The target is a DUF3795 domain-containing protein from unclassified Butyrivibrio.

Target sequence: MPFSRHWIMHIEAMRRIKNKLCKIARKGVDPVAYCGFSCNHCFLSEWCGSCRTKHNVCSFATCAEDRICPNVRCCKEKDLDGCYECDELENCNKGFYIPSNDGANAAKGQALYIRKYGKKEFLKVHDRLHEKYDFQKTQEVLGQDYKEGLRILEESYME

Starting minibinder sequence: MTDEEIDKKVKKYEKEFDELLKKAKESEEYREKLIDWLADGPTKFLESFLEEAEKEGKDELTERQMEAVDTLLYQIDKAALLIND

Modelled complex:
């Protein structure tokens, strides 16, 4: 059966409240996720408080039963700032890097860029790419192959 | 509201959510009830934190309020997954 107008209004109200709460949670928090994703341009930013928050209000990456992203768990166990500090990065298939995940290659290429050039330079280049591309197109461009994604980020830096 | 009152409300909502979610997986009628309950219960409760902060001219919540946010937003996310399923 189609959803009633009453139900649709409830969902919209809940989304507005969730968006406000997530913005409060993200305030002053590092926009670079443990896996190399940038929250600054993510389509989930309206509903996601980030994996960097004290209270783990990330709506999407923690859909597992224990509400903890495997990338975050791994980094905390190894006392790493993020996957970009991990020696196993290139060969890692954990969490967001599972090969069948649409964003896996883009995230890995971004994490490799962060390891090589740092988070500050990554954010500059990523912002520059988003002057041309929305989130979905950026993921397509960077996500075909993680080595190609890294090369594209490096070329964008040179621009 | 005191931290103790927040804690009691959150525990109550967690129990009620678990019961309603199980029924909603098996029944379209209970899917509608789950959404109504989320909107009238946890969502309004969390909205009251935002209203309180606005009255005090703040753009932040207390530690206990943010713990409640973490718990109850999970319920909204789980309901969204069920709806799309």

Every structure and outcome here is a computed prediction, and nothing has been measured.

Introducing L50Q, D59M and D77P into the binder greatly lowers its predicted affinity, so the starting design remains the incumbent. Its Leu50 lies against target Ile17, Lys20 and Leu21, while Asp59 and Asp77 form salt bridges with target Lys27 and Lys18, respectively. The mutant cannot be placed reliably on the target. Losing a hydrophobic side chain, removing two charges and putting proline in helix 3 could all contribute.

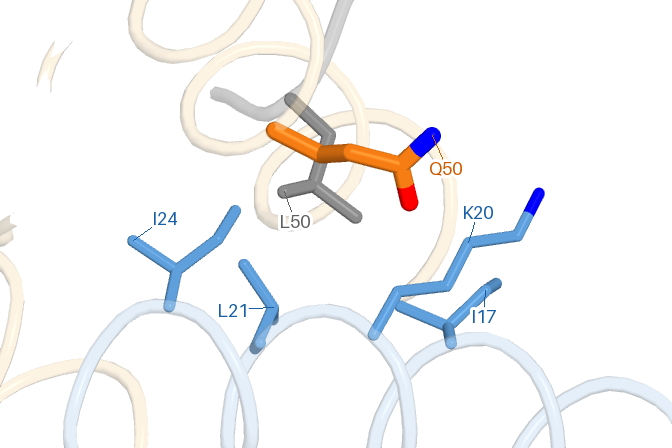
L50Q, with the old side chain in gray, the new one in orange, and target Ile17, Lys20, Leu21 and Ile24 in blue. These views use one predicted model apiece and draw its polar contacts as dashes; a bond that most other predictions lack is treated as absent in the text.

Of the incumbent and the L50R/M66P mutant, the better predicted binder is the incumbent, by a wide margin. Arginine brings a charge to the largely hydrophobic patch that Leu50 covers, and proline replaces a helical methionine resting on target Ala25. No dependable complex emerges, perhaps because of the charge, a distorted helix or both.

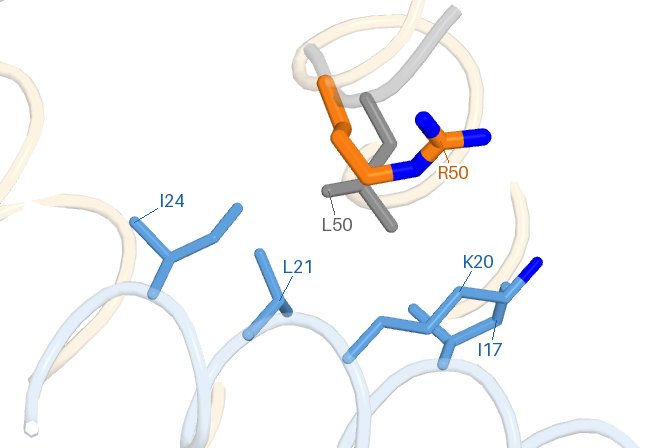
L50R, overlaid on the earlier design's pose, beside target Ile17, Lys20, Leu21 and Ile24.

If the binder takes on M66Y and L81F, its engagement with the target is predicted to be severely impaired. In the incumbent's helix 3, Met66 meets target Ala25 and Leu81 meets target Cys63. Rigid aromatic rings may be too bulky at one or both sites, although the mutant's position is too uncertain to show a clash.

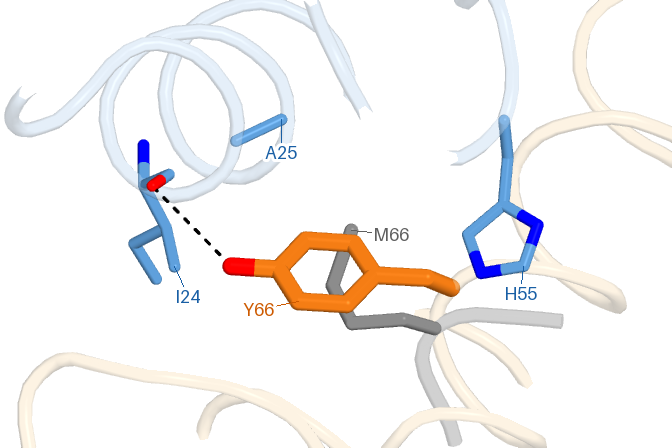
M66Y near target Ile24, Ala25 and His55.

In the presence of E67Y, D70W and D77H, modelled binding appears sharply diminished. Binder Glu67 only grazes target His55, but Asp70 and Asp77 pair with target Arg67 and Lys18, respectively. Three acids give way to larger rings, and no clear binding mode survives. Crowding near the target's His55 loop and loss of the Lys18 salt bridge are plausible causes.

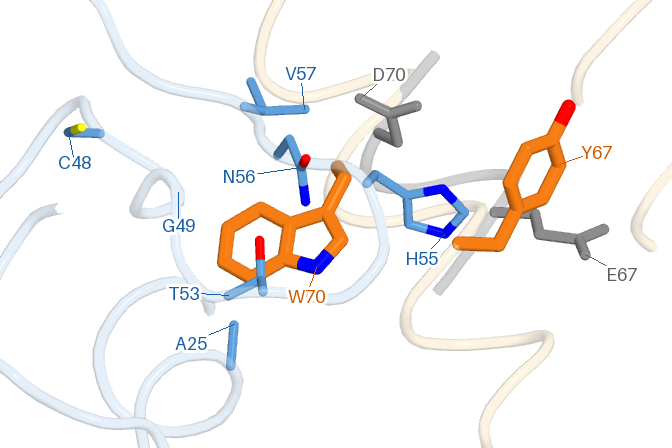
D70W and E67Y with target residues including Thr53, His55, Asn56 and Val57.

Consider L46F with E47A. Relative to the incumbent, predicted affinity is much lower. These neighbours in binder helix 2 normally cover part of a target helix, Leu46 against target Leu21 and Glu47 against target Ile17. Enlarging one while trimming the other may spoil the fit, but there is no trustworthy mutant complex to confirm it.

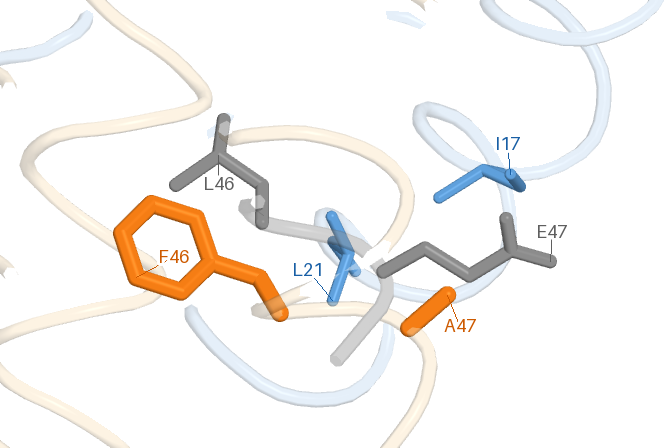
E47A and L46F beside target Ile17 and Leu21.

Introducing L46Q and L50Y into the binder lowers its computed affinity steeply, and leaves its placement unresolved. Both original leucines contact target Leu21, and Leu50 also reaches target Ile17 and Lys20. Glutamine is polar and tyrosine is broader than leucine, so the pair may suit this aliphatic surface poorly.

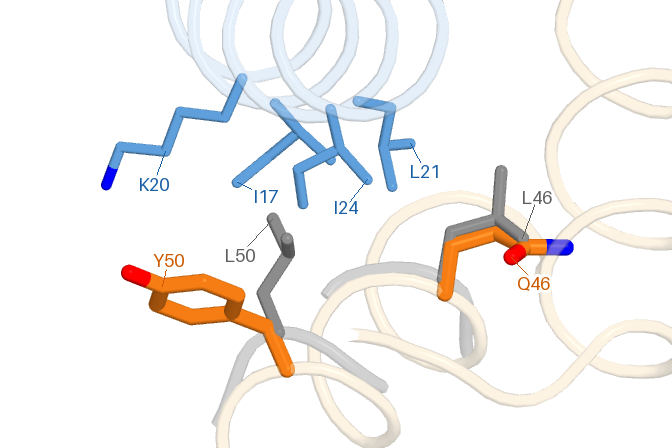
L50Y and L46Q, overlaid on the earlier design's pose, with target Ile17, Lys20, Leu21 and Ile24.

Of the incumbent and the D70S/A80I mutant, the better predicted binder is the mutant, which becomes the new incumbent. Binder Ser70 gives up aspartate's salt bridge to target Arg67 but still hydrogen-bonds to that residue, and it adds hydrogen bonds to the backbone of target His55 and Asn56. A small, neutral side chain may sit more comfortably against this loop. Binder Ile80 brushes target Arg15, where alanine had no lasting contact. Elsewhere, binder Glu63 gains contacts with target Lys54 and His55, while Asp36 loses its hydrogen bond to target His6. The two substitutions' contributions cannot be separated.

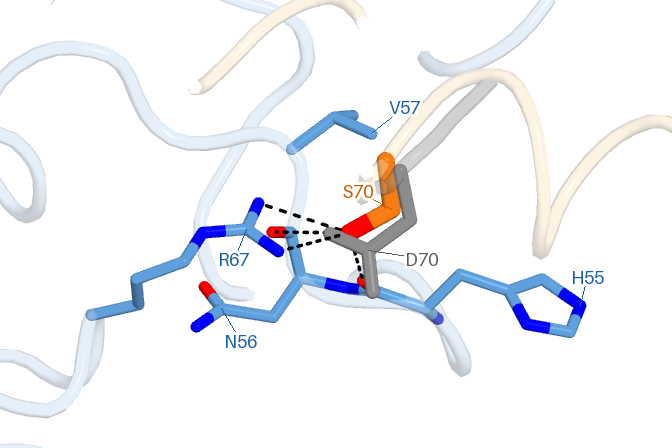
D70S among target His55, Asn56, Val57 and Arg67.

If the binder takes on E28M, A39W and V69L, its engagement is expected to be roughly preserved, and the incumbent stays. Met28 makes fuller contact with target Met1, Trp39 reaches beyond target His10 to Ala13, Met14 and Ile17, and Leu69 touches target Val57 as well as Leu21. However, binder Ile35 and Ile76 lose target Met14, and Leu73 loses target Leu21. The added bulk may simply trade one set of contacts for another.

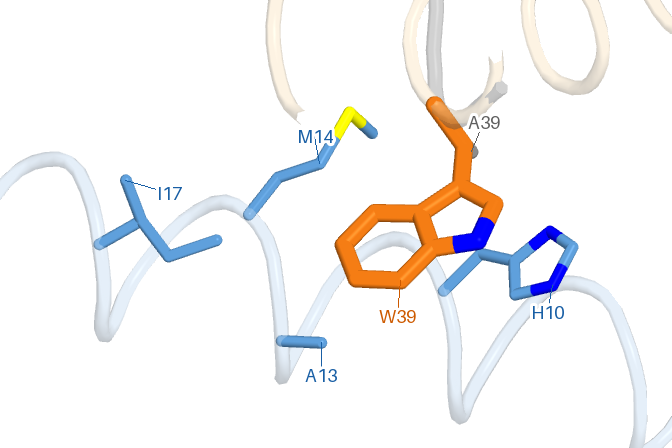
A39W with target His10, Ala13, Met14 and Ile17.

In the presence of E28R, Y74F and I83A, predicted binding appears essentially unaffected, and none is kept. Binder Arg28 settles against target Met1. Phe74 meets target Thr62 and Arg67 as tyrosine does, and Ala83 still reaches target Phe3. Binder Ile35 and Ile80 pick up target Ile11, without an evident net benefit.

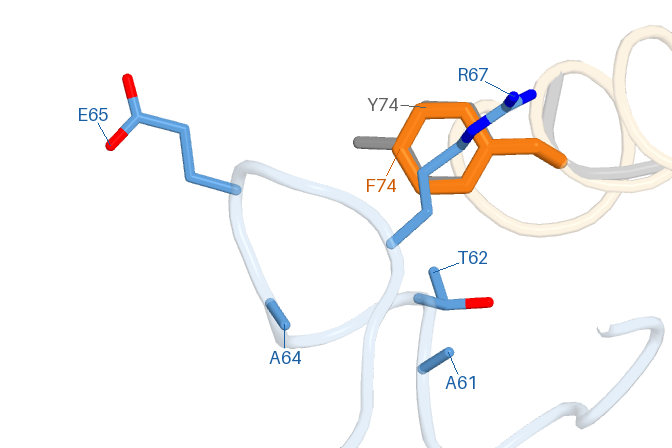
Y74F beside target Ala61, Thr62, Ala64, Glu65 and Arg67.

Consider A39H with E63A. Predicted affinity is neither appreciably raised nor lowered, so the incumbent stands. Binder His39 adds target Met14 to the existing His10 contact, and Asp36 regains its hydrogen bond to target His6. Ala63 forfeits glutamate's salt bridge to target Lys54 and its hydrogen bond to His55. Either the gains and losses cancel, or neither matters much.

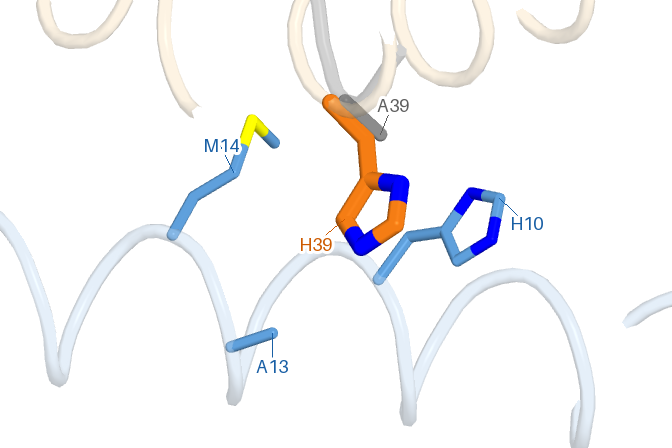
A39H near target His10, Ala13 and Met14.

Introducing R31K, E63D and L73F into the binder raises its predicted affinity, and all three are carried forward. Phe73 keeps leucine's contacts with target Lys18 and Leu21 and extends to Val57, suggesting that the ring fills space between the target's helix and loop. The shorter Asp63 retains the salt bridge to target Lys54 and bonds to His55 through both side chain and backbone. Lys31 lies against target Trp7, which arginine only skimmed. Binder Asp77 also switches its hydrogen bond from target Thr62 to Ser59. Any of these changes could contribute.

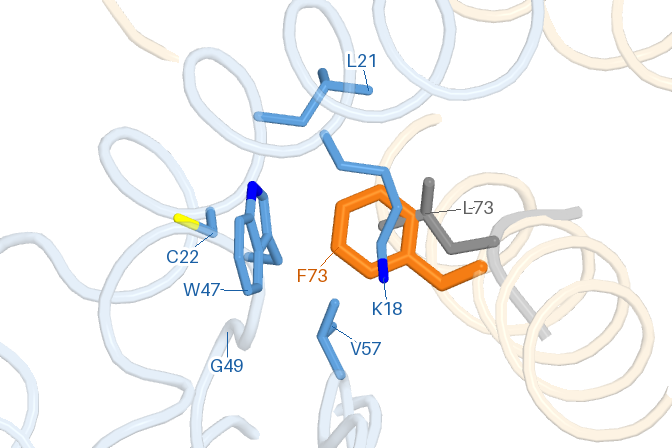
L73F among target Lys18, Leu21, Cys22, Trp47, Gly49 and Val57.

Of the incumbent and the L46K/I80M mutant, the incumbent is predicted to bind far better. Binder Ile80 has only glancing contact with target Ile11 and Arg15, whereas Leu46 sits directly on target Leu21. The mutant finds no reliable placement. A charge against that hydrophobic residue is the likelier cause, consistent with the other Leu46 replacements, though each comes with a second substitution.

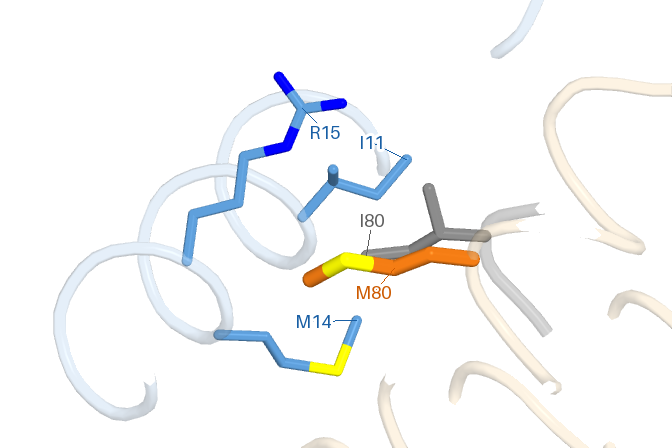
I80M near target Ile11, Met14 and Arg15.

If the binder takes on D36E and E67L, its engagement is predicted to be enhanced, and this mutant becomes the incumbent. Glu36 keeps the hydrogen bond to target His6 and still rests on His10, though it no longer hydrogen-bonds there. Leu67 lies on target His55 as glutamate did, now offering the ring a nonpolar surface. Binder Ala39 gains target Met14, and Asp63 gains packing against target His55 as Met66 loses it. These modest shifts do not clearly explain the improvement.

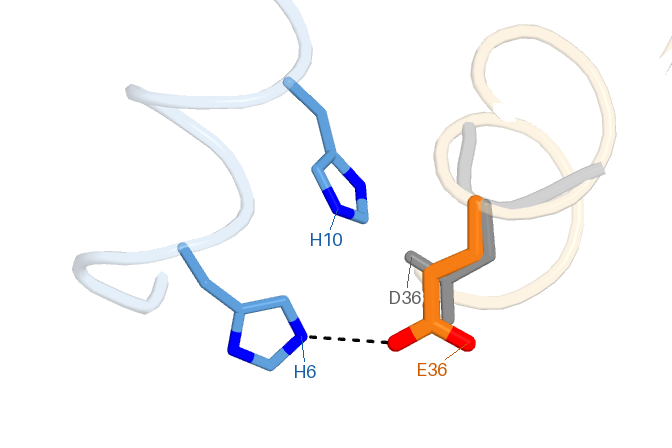
D36E beside target His6 and His10.

In the presence of F73Y and I83L, computed binding appears diminished, and both are dropped. Binder Tyr73 gains a hydrogen bond to the backbone of target Lys18 but loses target Val57. Leu83 fails to hold isoleucine's contact with target Phe3. Binder Leu50 also loses target Ile17, and Ile76 loses target Met14 and Lys18. The new hydrogen bond may be too little compensation for looser packing.

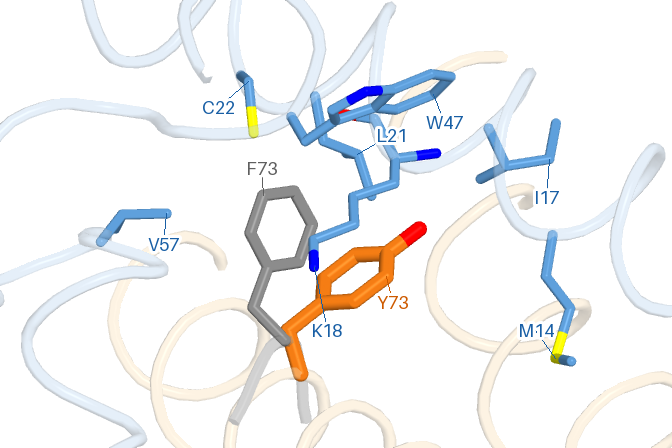
F73Y with target residues including Lys18, Leu21, Trp47 and Val57.

Consider M66S with S70A. Predicted affinity is about level with that of the incumbent, which is retained. Binder Ser66 loses methionine's contact with target Ala25. Ala70 lacks serine's hydrogen bonds but still fits against target His55, Val57 and Arg67, while Tyr74 gains a hydrogen bond to the backbone of target Glu65. Small size may therefore matter more than the hydroxyl at position 70, unless gains elsewhere mask its loss.

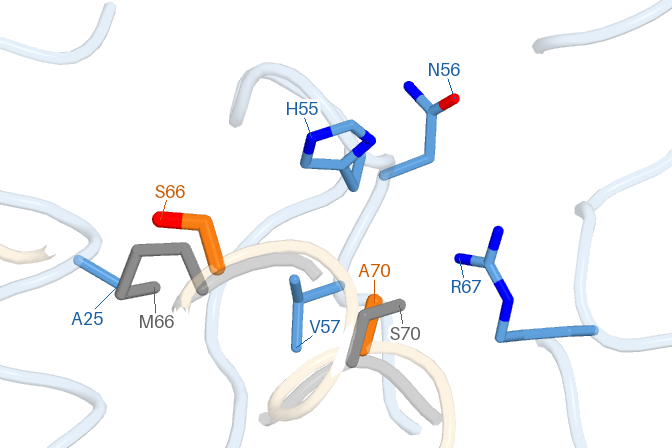
S70A and M66S with target Ala25, His55, Asn56, Val57 and Arg67.

Introducing Y74F and N84R into the binder lowers its predicted affinity, so neither is adopted. Phe74 again preserves the contacts with target Thr62 and Arg67. Binder Asn84 hardly reaches target Phe3, whereas Arg84 puts a positive charge close to target Arg15. Because Y74F is tolerated in an earlier combination, repulsion is the more likely explanation.

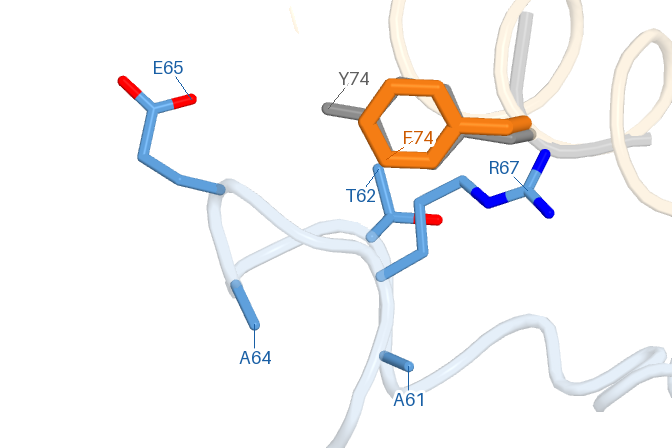
Y74F with target Ala61, Thr62, Ala64, Glu65 and Arg67.

The best design overall carries R31K, D36E, E63D, E67L, D70S, L73F and A80I. It is predicted to bind far better than the starting design, with a confidently modelled interface.

Final sequence: MTDEEIDKKVKKYEKEFDELLKKAKESEEYKEKLIEWLADGPTKFLESFLEEAEKEGKDELTDRQMLAVSTLFYQIDKAILLIND

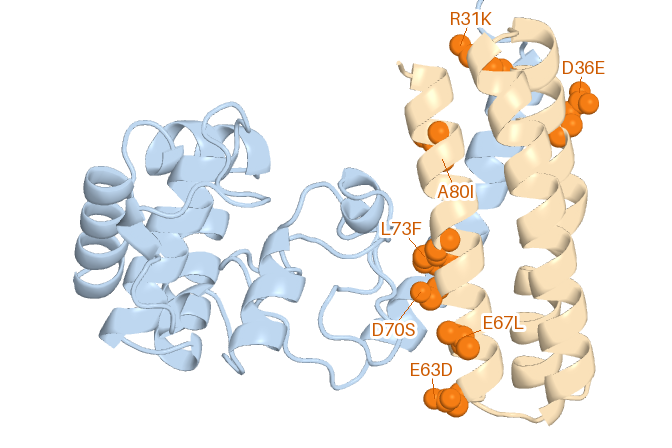
The whole final complex, with the target pale blue, the binder pale orange and the side chains that differ from the start as orange spheres.

The predictions favor a binder that covers the target's hydrophobic stripe of Met14, Ile17 and Leu21. Binder Leu46 and Leu50 look most worth preserving, supported by Ile35, Thr43, Val69 and Ile76. Phenylalanine at binder position 73 links that stripe to target Val57. Against the target's His55 loop, the favored combination is a small neutral residue at 70, leucine at 67 and aspartate at 63, with an aromatic ring at 74 beside target Thr62 and Arg67. Binder acids at 36, 59 and 77 complement target His6, Lys27 and Lys18, respectively, while position 39 accepts larger side chains without clear gain.

The predictions disfavor polar, charged or aromatic replacements for binder Leu46 and Leu50, proline in helix 3, added rings at 66 and 70, a hydroxyl on the ring at 73, and positive charge near target Arg15. Every mutant combines substitutions, so each of these single-position preferences remains an inference.